User: The target is a ferritin family protein from Bacillota: MKSLEYAIQMERDGEKYYLEQAELYKGTHLAQVFRMLARDEQEHARILERHKGKLEYSLEEGQAYPAFQSVFQNLAAFEVEIKSIPEHLDVYEQALKMEEASIKLYQEMLAEAENEGARRLFTFLVEQERQHQEVFAQVVEHLRKAEQWVESAEFGRREEY

The starting nanobody, numbered sequentially along its chain: QVQLQESGGGLVQSGGSLRLSCAASRNDILIGEAGWYRQAPGNQRELVASITVLGKAKYVDSVKGRFTISRDIAENTVYLQMNSLNPEDTAVYYCKGELIPGGRIGDYWGKGTQVTVSS

The predicted pose of the binder on its target:
């Protein structure tokens, strides 16, 4: 019961963070991904509130990961957007830390779940937050590889001289 | 600006007990995972005990059976019950906690509380 209140607040904090990023980068494809993440976090808070109150709810797949996959198909254009964010590593690292903290919490809640309803809920939430984590893990990894590749190409050209 | 605040330190005779408390300076900032650390003069700060949101505790060997970390999520407070204290437990004790002020997750430290165990 009391750990559910912590989880609900964590989801609301995540929603707030993502809405703030979406507004800061308004008009970009990335901003739309942030809005979908915020909607997913809001739905998670709602589901947790209903679970806490012993009310019925349904477990519906989130929209953030499909939205990210659609944008990711045009990687070059998306790369320009993700690099255009001031302090882009900090923004993505904060998101990743938030999602990692959520996964850890829900895994522990799953391990201590007392009934099948709770097991289904926390299994679902672990998977949803893993999808969110994957969004930012791919962004960070892509940025790291792209910078490494560029540096290697420039080094090779200089050596040919 | 949010801070963690320790209380409950002081002077105690060998074999005695103390209970440390740790709270956030703002009641609306919940403490996630947390731990107690200590630093004796001339030493590096070392982990003593840690606790998850759900209350799963871990201890270093030197304090197992004597110290108990606990938490009350409703009171948003983390505790360290220290029993059978000896002079080697003399140190400044620090609370470390995971906080999400303004939606930004990070690790925060208290200022520390002195624990002195006399022989």

Reply: Every structure and binding outcome here is computed, and none is measured.

User: What does Leu30Ile do in the nanobody's CDR1?

Reply: It gives a predicted loss. Leu30 rests against the target's Tyr6 and Gln9, while the isoleucine design has no reliable docking. Branching nearer the backbone may fit this spot poorly. The starting design remains the template.

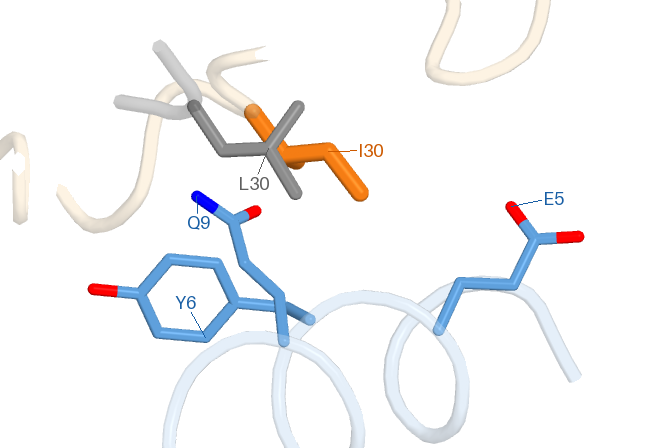
Leu30Ile beside the target's Glu5, Tyr6 and Gln9, with the old side chain gray, the new one orange and target residues blue. Throughout, dashed lines are the polar contacts of just the one model drawn; the description keeps to bonds found in a majority of the models.

User: What about Ile31His in CDR1 together with Gly102Tyr in CDR3?

Reply: The modelled interface deteriorates sharply. Ile31 only grazes the target's Tyr6, and Gly102 its Glu20, yet with both replaced the binder cannot be placed with confidence. Either mutation could be responsible, and neither is kept.

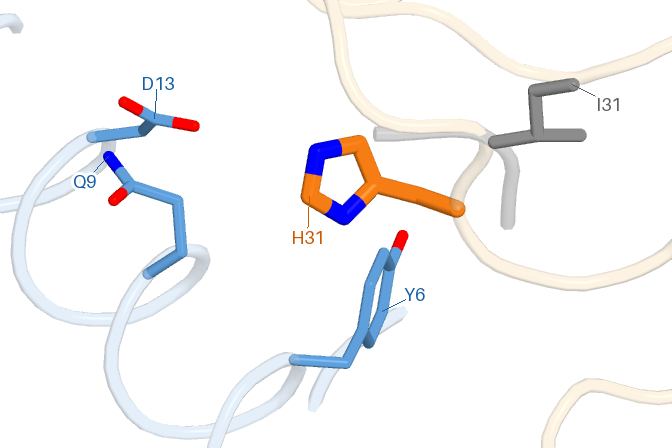
Ile31His, overlaid on the template's pose, near the target's Tyr6, Gln9 and Asp13.

User: And Ile31Ala by itself?

Reply: That is a large predicted loss, with no dependable binding position. The faint contact with the target's Tyr6 hardly explains it. Isoleucine's hydrophobic bulk may instead support the shape of CDR1.

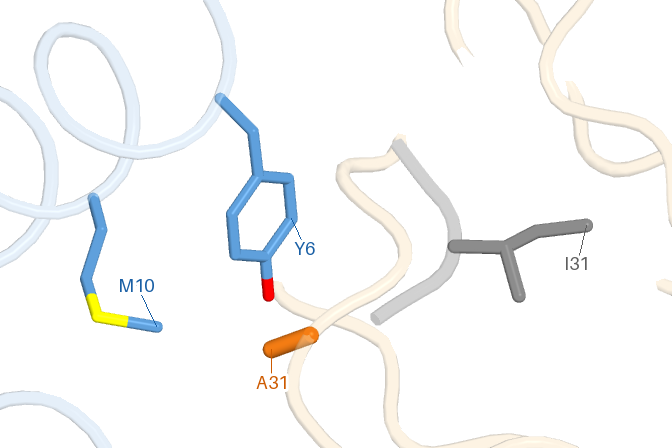
Ile31Ala, overlaid on the template's pose, near the target's Tyr6 and Met10.

User: How does its neighbor Gly32Leu fare?

Reply: It is predicted to destabilize the complex greatly. Gly32 just brushes the target's Tyr6, and the leucine design has no clear pose. The loop may need glycine's small size or its backbone freedom.

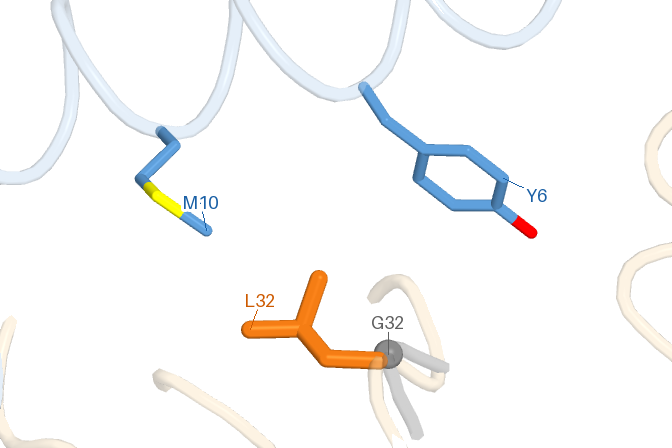
Gly32Leu near the target's Tyr6 and Met10.

User: What happens with Leu54Lys in CDR2?

Reply: The modelled interaction gets much weaker, and the docking becomes uncertain. Leu54 lies against the target's Ser3, Glu108, Met109 and Glu112. The glutamates might seem to invite lysine, but their side chains also offer carbon surface, which a branched hydrophobic residue probably covers better.

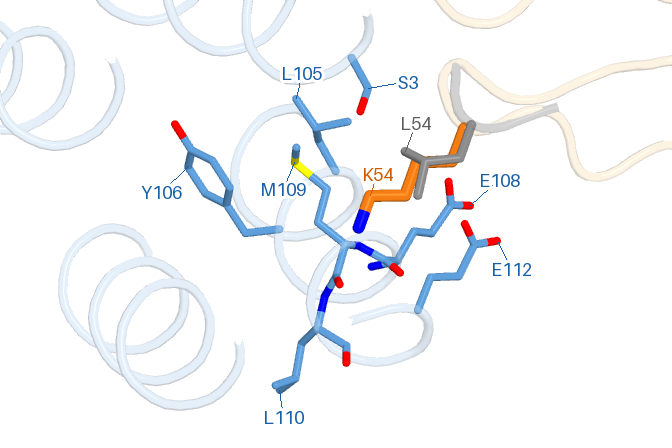
Leu54Lys, overlaid on the template's pose, with target residues including Ser3, Glu108, Met109 and Glu112.

User: And Thr52Arg, in the same loop?

Reply: The prediction is a loss. Thr52 touches and hydrogen-bonds to the target's Glu108, whereas arginine yields no trustworthy arrangement. Its charge suits glutamate, but it may be too long for the gap.

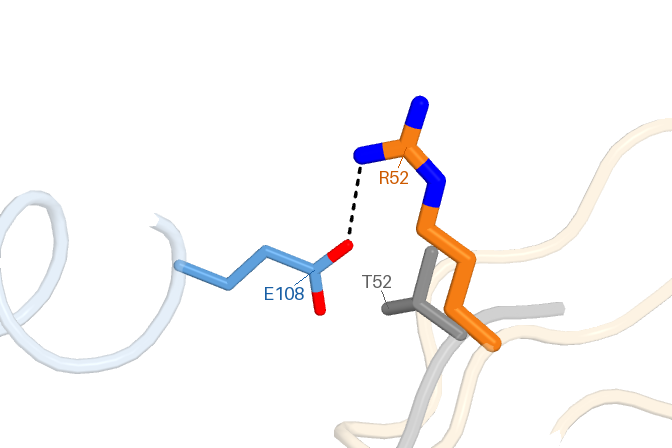
Thr52Arg beside the target's Glu108.

User: What does Leu54Ile do?

Reply: This is a predicted gain, and it becomes the template. Isoleucine keeps leucine's contacts with the target's Glu108 and Glu112 but gives up Ser3 and Met109. In CDR3, the binder's Arg104 now meets the target's Tyr17. A differently shaped hydrophobic side chain may let the whole nanobody sit better.

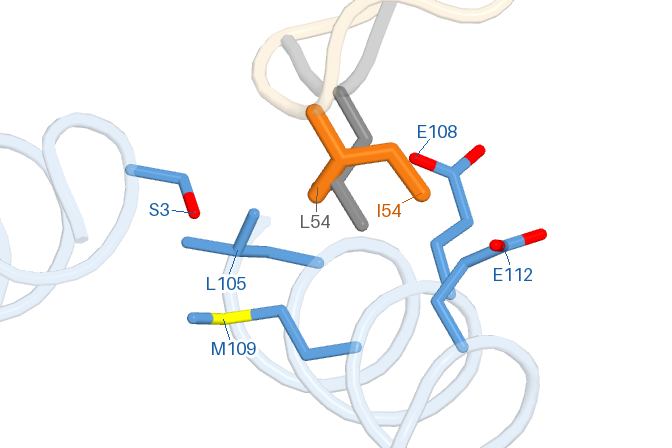
Leu54Ile among the target's Ser3, Leu105, Glu108, Met109 and Glu112.

User: How about Arg104Asn in CDR3?

Reply: The modelled interface deteriorates badly, leaving no convincing pose. Arg104 forms a salt bridge with the target's Asp90 and leans on Tyr17 and Gln94. Asparagine is neutral and probably too short to take over those roles.

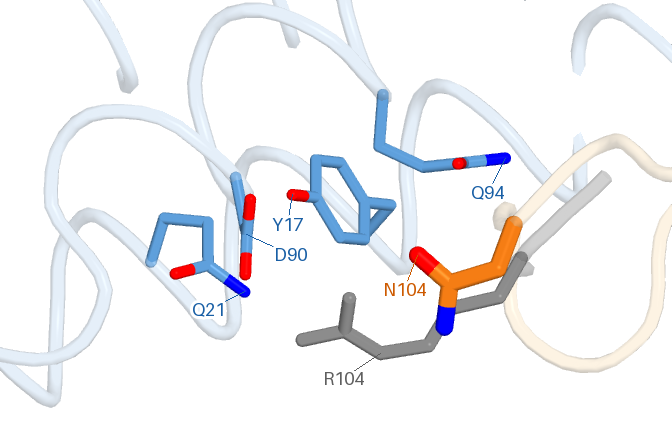
Arg104Asn near the target's Tyr17, Gln21, Asp90 and Gln94.

User: What does reversing a charge in CDR1 with Glu33Arg do?

Reply: The modelled interaction is essentially unchanged. Glu33 makes a salt bridge with the target's Lys104 but also sits near the negative Glu108. Arginine makes no lasting target contact, so losing the attraction and the repulsion may cancel out. The template keeps Glu33.

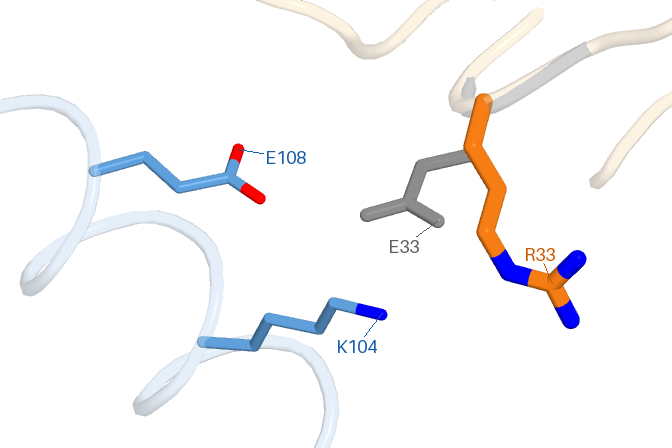
Glu33Arg near the target's Lys104 and Glu108.

User: And Ile105Phe in CDR3?

Reply: It is predicted to destabilize the complex. Phenylalanine preserves isoleucine's backbone hydrogen bond to the target's Gln94 and its packing against Lys97 and Met98, and adds Ala101. The binder's Leu30 also gains a contact with Glu5 and a backbone hydrogen bond to Gln9. However, its Ile100 leaves Met98, and its Arg104 leaves Tyr17 and Gln94, suggesting that the ring displaces the rest of CDR3.

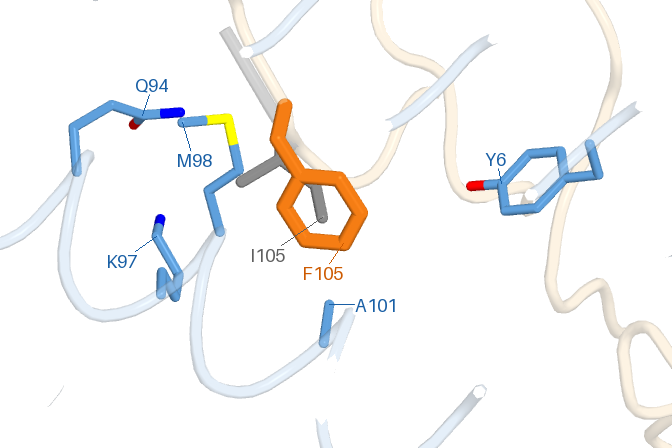
Ile105Phe with the target's Tyr6, Gln94, Lys97, Met98 and Ala101.

User: What about Arg104Thr?

Reply: A large predicted loss follows, without a settled docking. Like asparagine, threonine cannot reproduce arginine's salt bridge to the target's Asp90 and likely falls short of Tyr17 and Gln94. Both results suggest a need for length, positive charge or both.

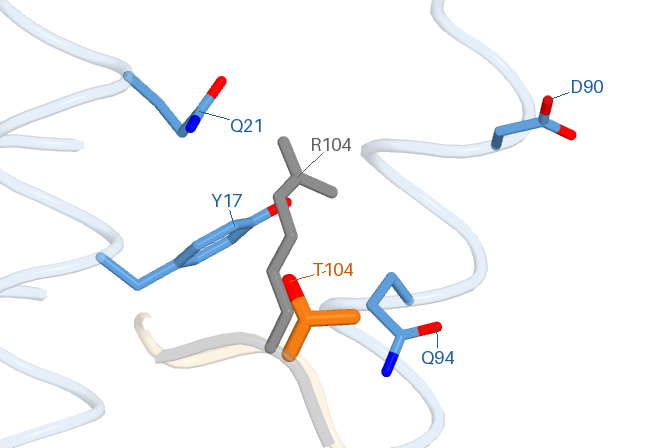
Arg104Thr near the target's Tyr17, Gln21, Asp90 and Gln94.

User: How does Glu33Leu compare with the template?

Reply: The modelled interaction is far weaker, and no reliable pose emerges. Losing the salt bridge to the target's Lys104 cannot be the whole reason, since arginine also loses it without harm. This position, facing Lys104 and Glu108, may want a polar side chain.

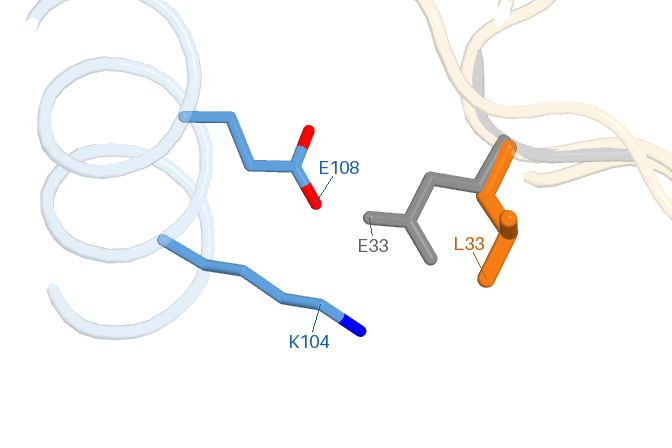
Glu33Leu near the target's Lys104 and Glu108.

User: What comes of Ile100Thr in CDR3?

Reply: The modelled interface improves, and Thr100 joins Ile54 in the template. Isoleucine contacts the target's Met10, Asp13 and Met98. Threonine gives up Met10, keeps Met98 and hydrogen-bonds to Asp13, while the binder's Leu30 gains a backbone hydrogen bond to Gln9. Threonine's mix of methyl and hydroxyl plausibly suits this partly polar patch.

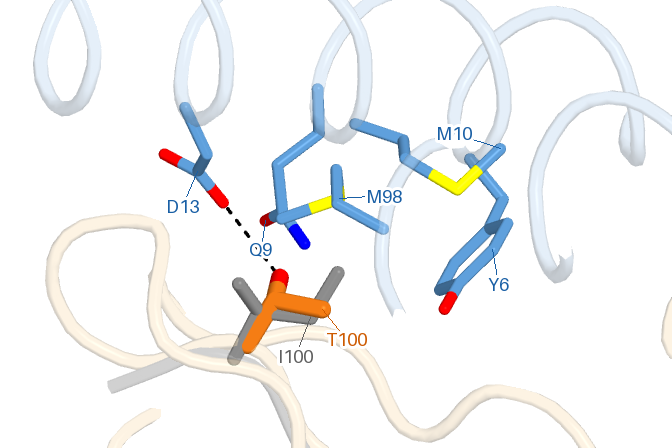
Ile100Thr among the target's Tyr6, Gln9, Met10, Asp13 and Met98.

User: And Gly102Val, further along that loop?

Reply: It brings a predicted loss. Glycine skims the target's Tyr17, and valine only skims Glu20. The binder's Arg104 regains a salt bridge to Asp90 but loses Tyr17, and the hydrogen bonds from its Leu30 to Gln9 and Thr100 to Asp13 disappear. Valine may restrict a bend that glycine allows.

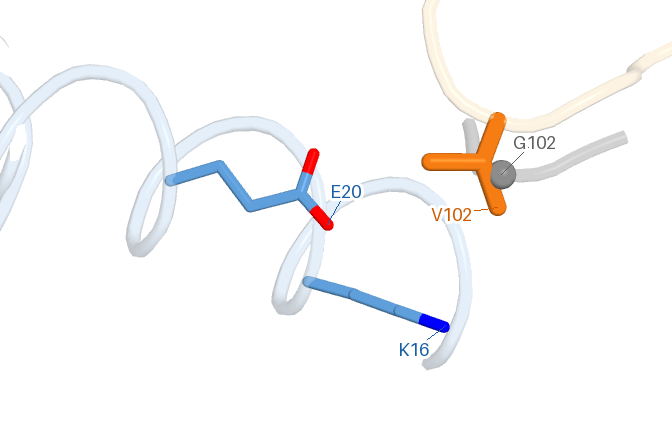
Gly102Val near the target's Lys16 and Glu20.

User: What does Ile105Asp do?

Reply: It is predicted to destabilize the complex severely. Aspartate holds none of isoleucine's contacts with the target's Gln94, Lys97 and Met98. The binder shifts: its Pro101 meets Met10 and its Arg104 reaches Asp13 and Met98, while CDR2 loses contacts with Ser3, Glu108 and Glu112. A short, charged side chain seems ill suited to methionine and the carbon stem of lysine.

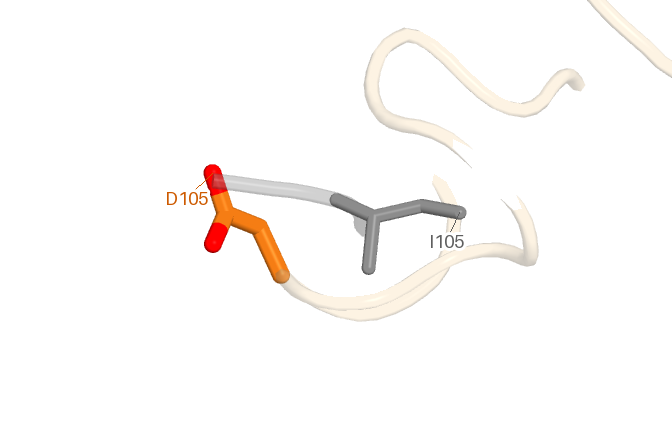
Ile105Asp, with the template overlaid on the new pose and no target residue close enough to draw.

User: How about Leu30Met in CDR1?

Reply: The modelled interaction weakens greatly. Methionine still lies against the target's Tyr6 and Gln9, but the backbone hydrogen bond to Gln9 goes. So does the bond from the binder's Thr100 to Asp13, although its Arg104 pairs with Asp90. These changes only partly explain so large a drop. Taken with the isoleucine result, it suggests leucine's particular shape matters.

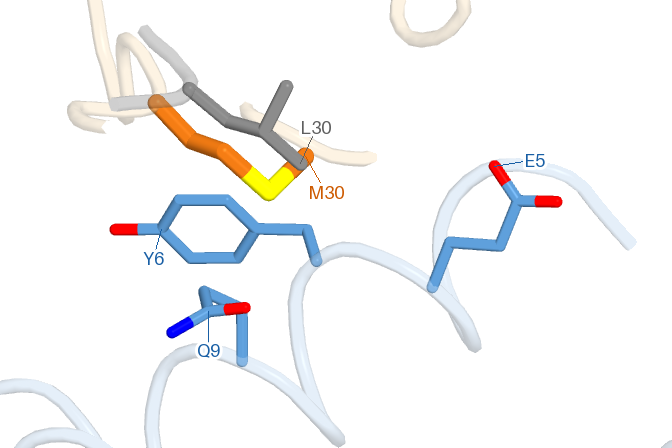
Leu30Met beside the target's Glu5, Tyr6 and Gln9.

User: And Thr52Pro in CDR2?

Reply: The predicted loss is large. Thr52 rests on the target's Glu108 in this template, while the proline design cannot be docked with confidence. Proline removes the hydroxyl and constrains the backbone, which may distort CDR2.

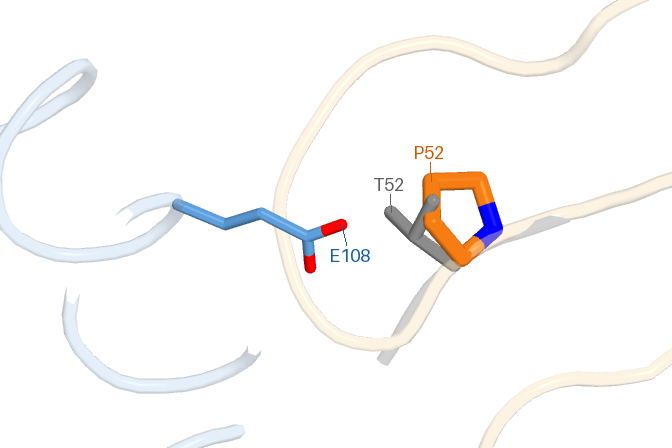
Thr52Pro, overlaid on the template's pose, beside the target's Glu108.

User: What about Thr52Ser in CDR2 together with Gly103Trp in CDR3?

Reply: The pair is predicted to stabilize the complex and becomes the template. Serine touches the target's Glu108 more lightly than threonine does. Gly103 only hovers near Asp13, Tyr17, Gln94 and Met98, whereas tryptophan nestles against Met10, Asp13, Gly14, Tyr17 and Met98. The binder's Arg104 regains its salt bridge to Asp90, but its Val53 leaves Ser3, and the hydrogen bonds from its Leu30 and Thr100 are lost. The broad ring may fill an empty hollow, though neither mutation is tested alone, so the gain belongs to both together.

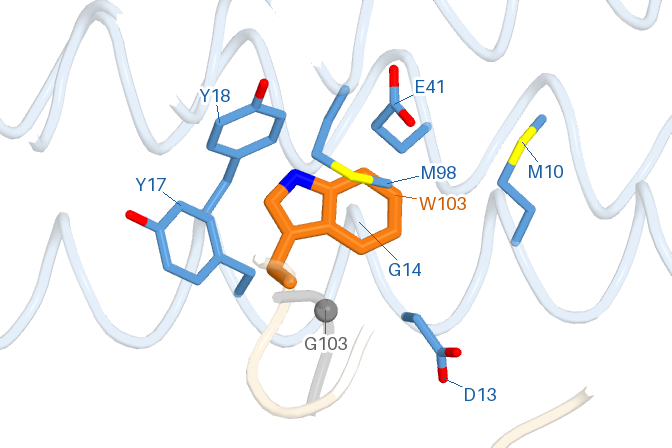
Gly103Trp with target residues including Met10, Asp13, Gly14, Tyr17 and Met98.

User: Which design is best overall?

Reply: The one carrying Thr52Ser, Leu54Ile, Ile100Thr and Gly103Trp, a large predicted gain over the start with a confidently modelled interface: QVQLQESGGGLVQSGGSLRLSCAASRNDILIGEAGWYRQAPGNQRELVASISVIGKAKYVDSVKGRFTISRDIAENTVYLQMNSLNPEDTAVYYCKGELTPGWRIGDYWGKGTQVTVSS

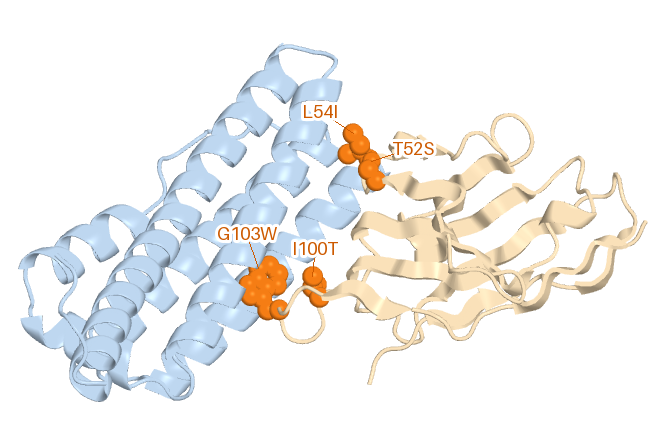
The whole final complex, with the target pale blue, the binder pale orange and side chains that differ from the start as orange spheres.

User: What does this target want from a binder?

Reply: The predictions favor hydrophobic side chains fitted closely to its helices, with salt bridges alongside. In the binder's CDR3, they favor Thr100 against the target's Met98, a long, positive Arg104 reaching Asp90, and a medium-sized hydrophobic Ile105 on Lys97 and Met98. Trp103, spanning the target's Met10, Tyr17 and Met98, is favored in combination with a small Ser52.

In CDR1 and CDR2, the preference is for the binder's Leu30 on the target's Tyr6 and Gln9, and Ile54 on Glu108 and Glu112. Position 33, by the target's Lys104, accepts either glutamate or arginine. The best model also uses three unvaried binder residues: Val53 on Tyr6 and Leu105, Lys56 in a salt bridge with Glu112, and framework Ile73 on Lys2, Ser3 and Tyr6.

The predictions disfavor replacing the binder's Leu30, Ile31, Gly32 or Gly102, even though the last three scarcely meet the target. They also argue against leucine at 33, arginine or proline at 52, lysine at 54, short neutral residues at 104, and phenylalanine or aspartate at 105.